Biochemist: How does an antibody grip a site where greasy methionine, tryptophan and isoleucine side chains lie among charged lysines and aspartates? The target is a DUF2147 domain-containing protein from Alphaproteobacteria.

Target: MKISLLRSSVAIAGLLAFTVTASAASPFGTWKRPDGSTAKVSDCGGKMCGVVTSGKKSGFKMFKGIPKTGANTWAGDMWHPKMGSWMTFNGTVKLSGNQLSVKGCAIGKSMCDSETWTR

Starting Fv: VH: QVQLVQSGAEVKKPGASVKVSCKASGYTFAEVLINWVRQATGQGLEWMGWIGHDPDSTGYAQKFQGRVTMTRNTSISTAYMELSSLRSEDTAVYYCARLDLKGKRLYLQYWGQGTTVTVSS VL: QSVLTQPPSVSAAPGQKVTISCSGSSSNIGSNAVSWYQQLPGTAPKLLIYDNNTRPSGIPDRFSGSKSGTSATLGITGLQTGDEADYYCGTYGLSSNFGFVFGGGTKLTVL

A model of the two together, with the target as the first chain:
Amino acid sequence: MKISLLRSSVAIAGLLAFTVTASAASPFGTWKRPDGSTAKVSDCGGKMCGVVTSGKKSGFKMFKGIPKTGANTWAGDMWHPKMGSWMTFNGTVKLSGNQLSVKGCAIGKSMCDSETWTR
Amino acid sequence: QVQLVQSGAEVKKPGASVKVSCKASGYTFAEVLINWVRQATGQGLEWMGWIGHDPDSTGYAQKFQGRVTMTRNTSISTAYMELSSLRSEDTAVYYCARLDLKGKRLYLQYWGQGTTVTVSS
Amino acid sequence: QSVLTQPPSVSAAPGQKVTISCSGSSSNIGSNAVSWYQQLPGTAPKLLIYDNNTRPSGIPDRFSGSKSGTSATLGITGLQTGDEADYYCGTYGLSSNFGFVFGGGTKLTVL
Repeated sequence: MKISLLRSSVAIAGLLAFTVTASAASPFGTWKRPDGSTAKVSDCGGKMCGVVTSGKKSGFKMFKGIPKTGANTWAGDMWHPKMGSWMTFNGTVKLSGNQLSVKGCAIGKSMCDSETWTR
Repeated sequence: QVQLVQSGAEVKKPGASVKVSCKASGYTFAEVLINWVRQATGQGLEWMGWIGHDPDSTGYAQKFQGRVTMTRNTSISTAYMELSSLRSEDTAVYYCARLDLKGKRLYLQYWGQGTTVTVSS
Repeated sequence: QSVLTQPPSVSAAPGQKVTISCSGSSSNIGSNAVSWYQQLPGTAPKLLIYDNNTRPSGIPDRFSGSKSGTSATLGITGLQTGDEADYYCGTYGLSSNFGFVFGGGTKLTVL
């Protein structure tokens, strides 16, 4: 039996498997907001959903299915817990390591806020 | 027509509290933010905070945090600003001003006539 | 000390032009639309310009606004004695409280 073929095949397969594993950086899970509250970010039909999970605003939906717009970027309509569901923000979420940048302005480029969420 | 009508002038002693009202017509609080702005004699405008569509929807300037409370009574379309532990430097004209969420008018478009609060010993 | 810096006063003769500056930072003027307010003596403030350069209905076109970087400018041409007032810039500032900030105000004298 030729042993050299088995050694070459295992090494090549192992190296290829390790080069594909950059997917560990996911935006989904629980994040801590700057005010000390938490939010859960989840996949909802291939989009991003986000809901506050602690504090007085627990249950408030900040993202209701925003699409991915770049490698680590999502953008679309968002809502801020302090403003309630009446004020729509045009916002962007960007993943960078263990930080989630959440930025947005109300329509008309007014009333802007920016948060960095951590985990 | 949008009108903001404020309560009358107040004279208070140091250490007291004052509660100013702002009655609005032609809308519900679900659609507006009521901002409070004060102006001491010969001084500029100073933003104090806002109250919005639900009871815990407020934002206060850090300078007033712990001394100011903004509330509302939606059944009579009235917002309130209460300032406690008054000092002579709180002597000012207090304005309410409206920001219209539904109309996307995210600036202080409509102003009340002002309420003079005098704090003297 | 105001977060937004305006000159304390400006003056010019009737028919002339003035500009009033408003200087802020990337976290306020740099990120948010600017509005301008006119306060005539003894009256409540009145909205003059919104969204940097837009006039509400009823404001004559001799009032103009602009924004560049972290600064905004109010322009008034064809000055009239009735333009004598205090002028304030305002914008949304830093923070999750959605705080509004005013400039220190500029007294316009028409001589």

Structural biologist: It must cover the hydrophobic groups without stranding the polar ones. All structures and binding outcomes here are computed, not measured. Numbering is sequential along each chain; antibody residues carry HC (heavy chain) or LC (light chain), and the rest are the target's.

Biochemist: What happens in the first trial, with HC Ser57Asp, HC Leu106Tyr and LC Tyr92Trp?

Structural biologist: Predicted binding is reduced, so the start remains the reference, our best design so far. Originally, HC Ser57 hydrogen-bonds to the Lys82 backbone, HC Leu106 nestles among Met87, Ala106, Ser110 and Met111, and LC Tyr92 rests on Met111. The variant cannot be placed reliably, leaving the cause unknown.

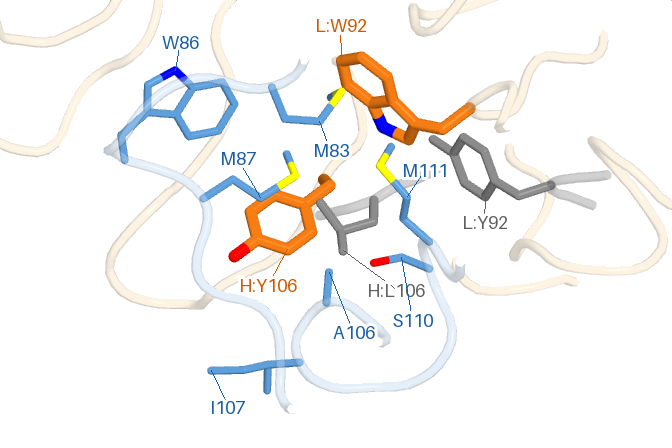
HC Leu106Tyr and LC Tyr92Trp near Met87 and Met111, with old side chains gray, new ones orange and target residues blue. In every panel, a dashed line is a polar contact in that particular model; the description keeps to bonds found in a majority of the models.

Biochemist: And HC Asp54Ser, LC Tyr92Asn and LC Ser96Val?

Structural biologist: They rank far worse. HC Asp54 and LC Ser96 only graze the target, so I suspect the loss of the ring against Met111, but no trustworthy pose emerges.

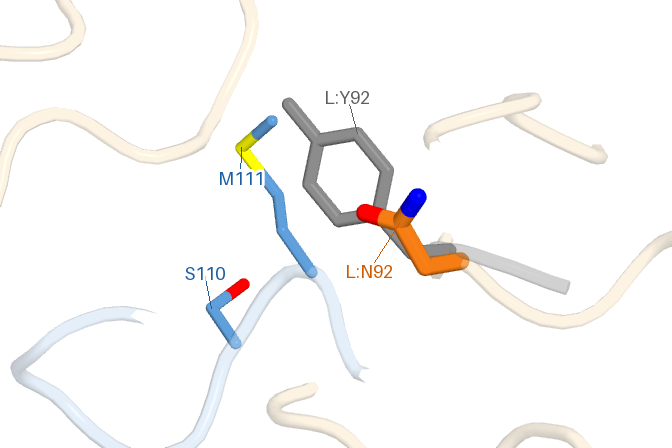
LC Tyr92Asn, overlaid on the earlier pose, beside Ser110 and Met111.

Biochemist: What about HC Leu108Gly in CDR-H3?

Structural biologist: It ranks far better and becomes the reference. Neither residue keeps contact with the target, but HC Lys104 leaves Ile107 for Thr88 and a salt bridge with Asp77. HC Leu101 takes up Ile107, while HC Leu106 releases Met111. Glycine's flexibility may let the loop resettle.

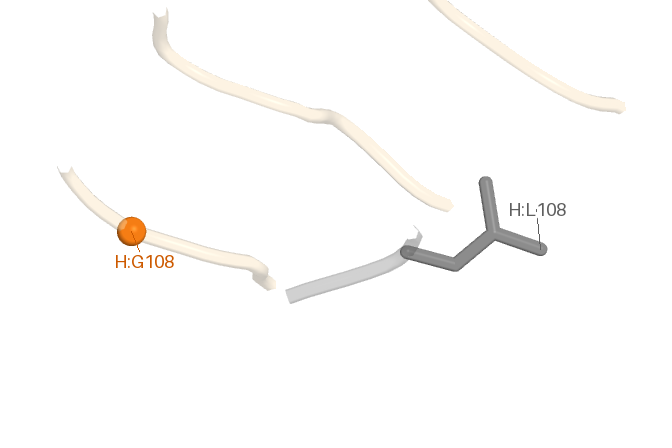
HC Leu108Gly, with the old binder overlaid on the new pose.

Biochemist: HC Asp54His, in CDR-H2?

Structural biologist: Predicted binding is essentially unchanged, and the reference stays. Aspartate brushes Gly84 and Trp86, histidine only Trp86, suggesting a peripheral position.

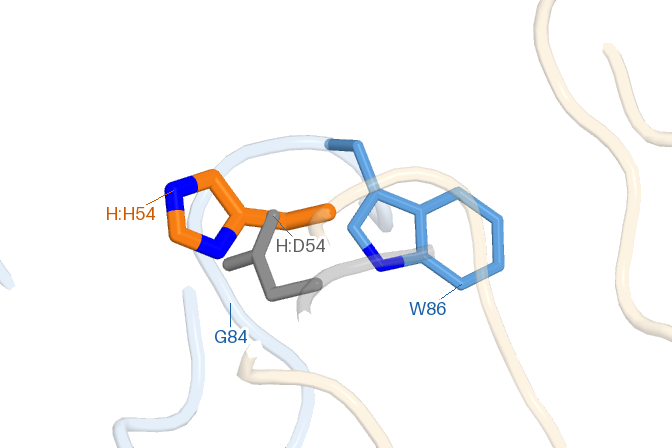
HC Asp54His near Gly84 and Trp86.

Biochemist: How does LC Phe98Ser fare?

Structural biologist: It ranks far lower. This CDR-L3 ring lies against His80, Met83, Phe89, Met111 and Asp113, and serine holds none of them. A new contact between LC Tyr50 and Ile107 apparently cannot replace so much buried surface.

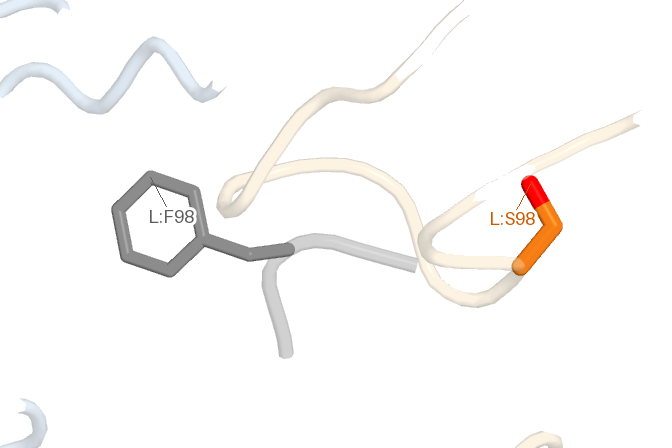
LC Phe98Ser, with the old binder superimposed on the new pose.

Biochemist: And HC Lys104Ser?

Structural biologist: Predicted binding is reduced. Lysine pairs its charge with Asp77, stretches along Thr88 and Asn90, and hydrogen-bonds to Asn90. Serine, short and neutral, loses all this. HC Leu101 also leaves Trp86, and LC Asp51 loses its bond to the Lys109 backbone.

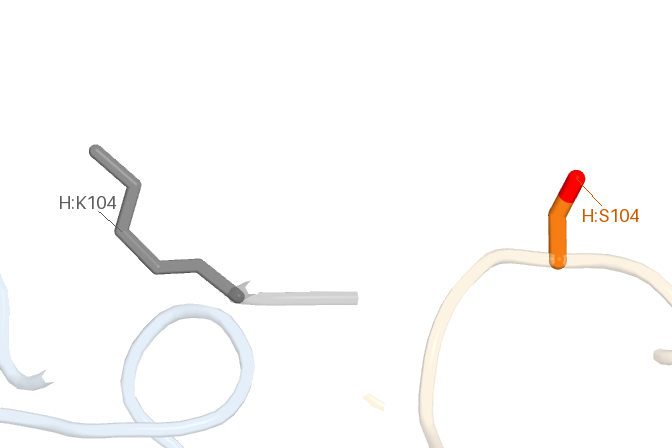
HC Lys104Ser, with the old binder overlaid on the new pose.

Biochemist: What does LC Ala33Gln do in CDR-L1?

Structural biologist: It ranks worse. Alanine sits against Lys109, their backbones hydrogen-bonded. Glutamine touches Lys109 and Ser110, but that bond disappears, as does the one from LC Asp51 to Lys109. Although other bonds form, the added bulk probably pushes the backbones apart.

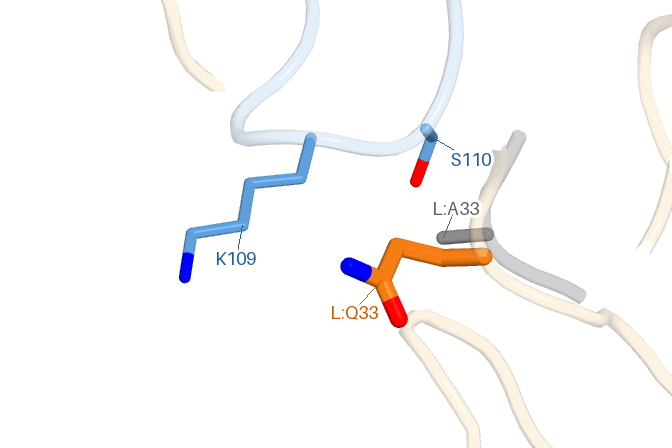
LC Ala33Gln beside Lys109 and Ser110.

Biochemist: Suppose HC Leu99Trp, LC Ser31Leu and LC Asp51Trp come together?

Structural biologist: That trial ranks lower. The first two positions have little contact before or after. In CDR-L2, LC Asp51 holds Gly108 and the Lys109 backbone, whereas tryptophan merely skims Ser110. The antibody shifts, gaining a salt bridge to Lys57 but losing the one to Asp77. No single mutation can be blamed.

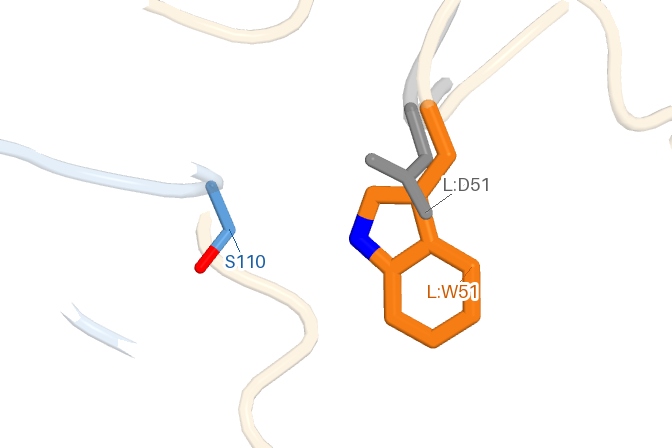
LC Asp51Trp near Ser110, with the old binder overlaid on the new pose.

Biochemist: What about LC Tyr92Ser in CDR-L3?

Structural biologist: Predicted binding is greatly reduced. Serine hydrogen-bonds to the Met111 and Cys112 backbones but gives up the ring's packing on Met111. Hydrogen bonds must compete with water, so they may be poor compensation for covering a methionine.

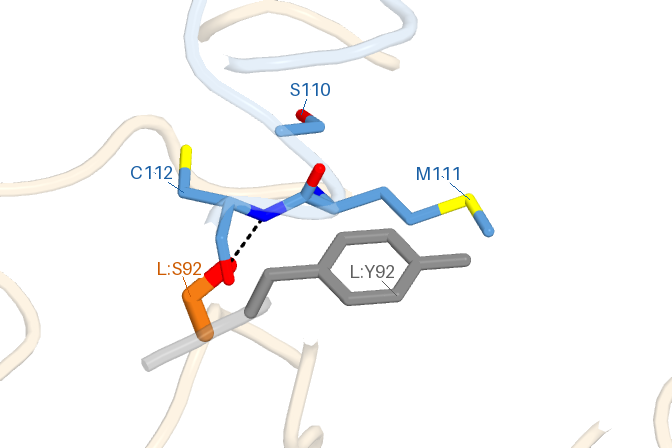
LC Tyr92Ser near Ser110, Met111 and Cys112, with the old binder overlaid on the new pose.

Biochemist: And HC Phe29Pro, HC Leu101Ile and LC Tyr92Trp?

Structural biologist: They rank about the same and are not adopted. HC position 29 stays off the target. HC Ile101 keeps Met87 and Ile107 but loses Trp86, while LC Trp92 covers Ser110 as well as Met111. Opposing effects could be cancelling.

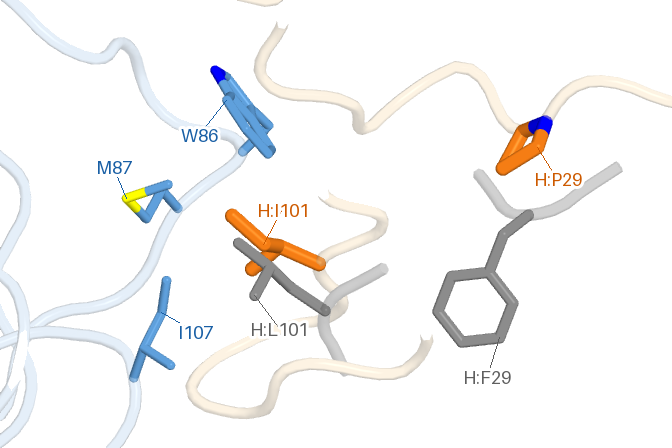
HC Leu101Ile and HC Phe29Pro, shown with Trp86, Met87 and Ile107.

Biochemist: HC Leu101Ile alone?

Structural biologist: Predicted binding is improved, making this the reference. Both isomers contact Trp86, Met87 and Ile107, but HC Gly103 now forms a backbone hydrogen bond with Thr88, and LC Tyr50 reaches Ile107. Branching nearer the backbone may steady CDR-H3.

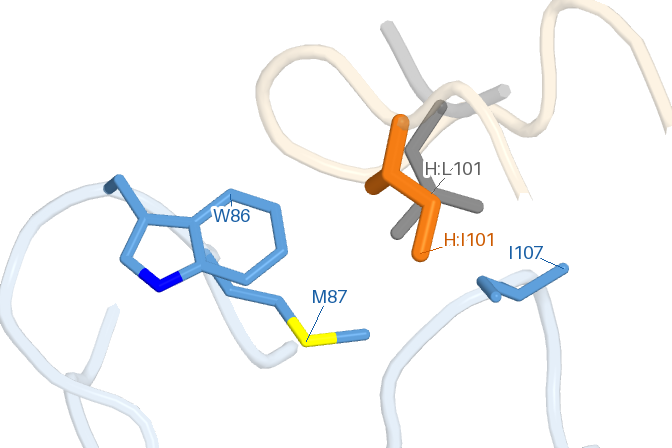
HC Leu101Ile among Trp86, Met87 and Ile107.

Biochemist: How about HC His53Met, LC Asn32Trp and LC Tyr92Trp?

Structural biologist: The combination ranks far worse. HC Met53 retains Trp86 and LC Trp92 retains Met111. LC Trp32 trades asparagine's bond to the Ser110 backbone for contact with Cys105 and Cys112. Meanwhile, CDR-H3 loses its Trp86 contact and Thr88 backbone bond, perhaps through combined crowding.

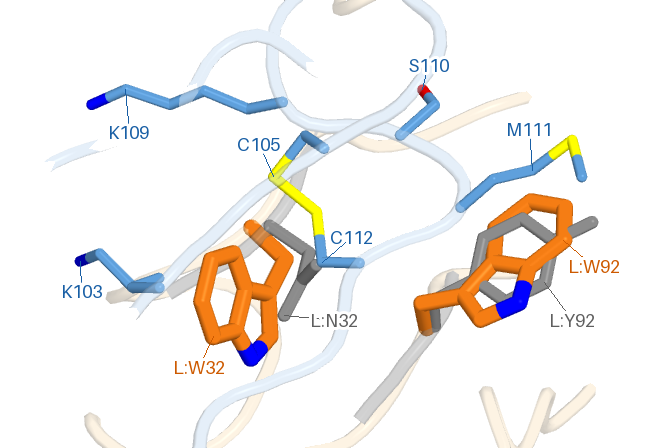
LC Asn32Trp and LC Tyr92Trp near Cys105, Ser110, Met111 and Cys112, with the old binder overlaid on the new pose.

Biochemist: And LC Ala33Gly, LC Tyr92Trp and LC Ser96Asp?

Structural biologist: Predicted binding is roughly unchanged, so the reference stands. Glycine loses the packing on Lys109 but, unlike glutamine, preserves the backbone bond. Tryptophan adds Ser110, and aspartate drops serine's faint contacts with Lys82 and Asp113.

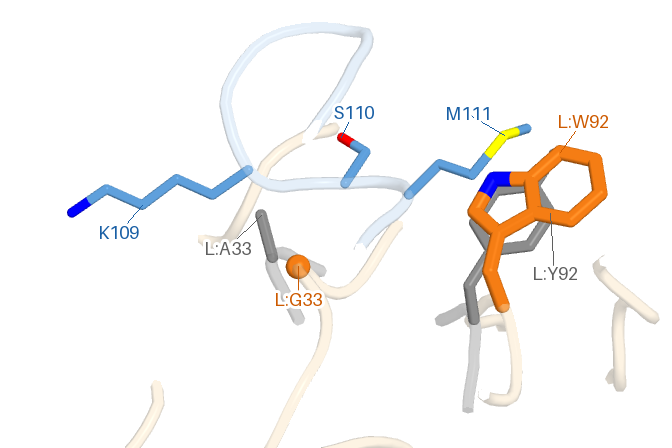
LC Tyr92Trp and LC Ala33Gly beside Lys109, Ser110 and Met111.

Biochemist: What comes of HC Glu31Pro, HC Val32Ser and LC Tyr92Trp?

Structural biologist: They rank higher, and all three enter the reference. In CDR-H1, proline leans on Trp86 as glutamate does, and serine, like valine, hardly reaches it. LC Trp92 extends over Ser110 and Met111. A stiffer loop or broader ring might help, but this trial cannot separate them.

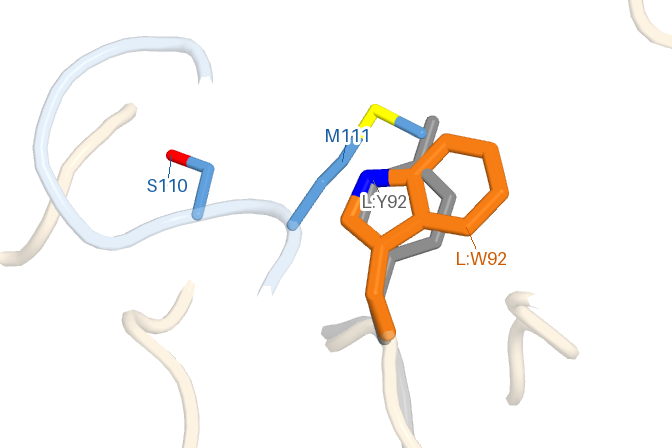
LC Tyr92Trp beside Ser110 and Met111.

Biochemist: And HC Pro31Ile, HC His53Val and HC Ile101Trp?

Structural biologist: Predicted binding is sharply reduced. All three positions still meet Trp86, and HC Trp101 keeps Met87 and Ile107. The bond between HC Gly103 and Thr88 is lost, but the contacts do not fully explain so large a drop.

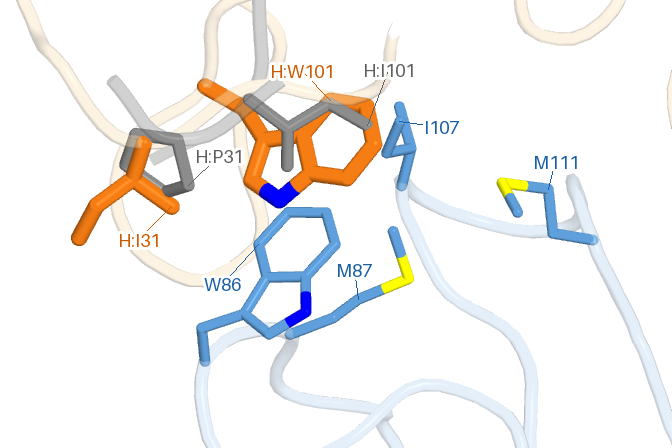
HC Ile101Trp and HC Pro31Ile near Trp86, Met87, Ile107 and Met111.

Biochemist: Which design is best overall?

Structural biologist: The one with HC Glu31Pro, HC Val32Ser, HC Leu101Ile, HC Leu108Gly and LC Tyr92Trp. It ranks far better than the start, with a confidently predicted interface.

Final Fv: VH: QVQLVQSGAEVKKPGASVKVSCKASGYTFAPSLINWVRQATGQGLEWMGWIGHDPDSTGYAQKFQGRVTMTRNTSISTAYMELSSLRSEDTAVYYCARLDIKGKRLYGQYWGQGTTVTVSS VL: QSVLTQPPSVSAAPGQKVTISCSGSSSNIGSNAVSWYQQLPGTAPKLLIYDNNTRPSGIPDRFSGSKSGTSATLGITGLQTGDEADYYCGTWGLSSNFGFVFGGGTKLTVL

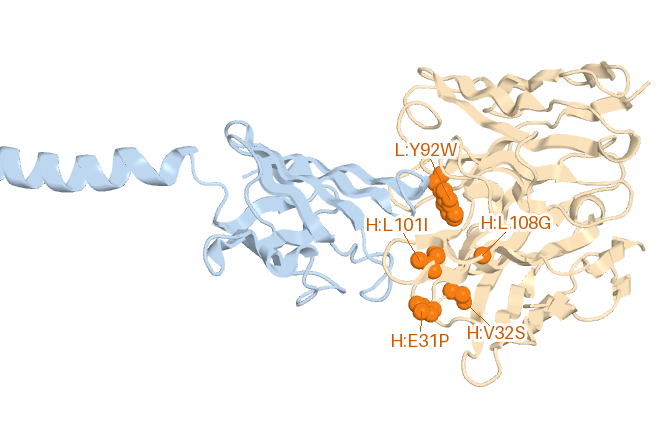
The final complex, target pale blue and binder pale orange, with side chains that differ from the start as orange spheres.

Biochemist: So what does this target want from a binder?

Structural biologist: The predictions favor aromatic cover for its methionines: LC Phe98 against Met83, Phe89 and Met111, and tyrosine or tryptophan at LC 92 over Met111. In CDR-H3, they favor HC Ile101 among Trp86, Met87 and Ile107, the long, positive HC Lys104 reaching Asp77, and glycine at HC 108, away from the contact surface. Backbone hydrogen bonds seem to matter too, to Thr88 from HC Gly103, and to Lys109 from LC Asp51 and a small residue at LC 33. They disfavor shrinking the aromatic anchors or the lysine to serine, and glutamine at LC 33. Tryptophan at LC 32, LC 51 or HC 101 also looks risky, though each appears only alongside other mutations.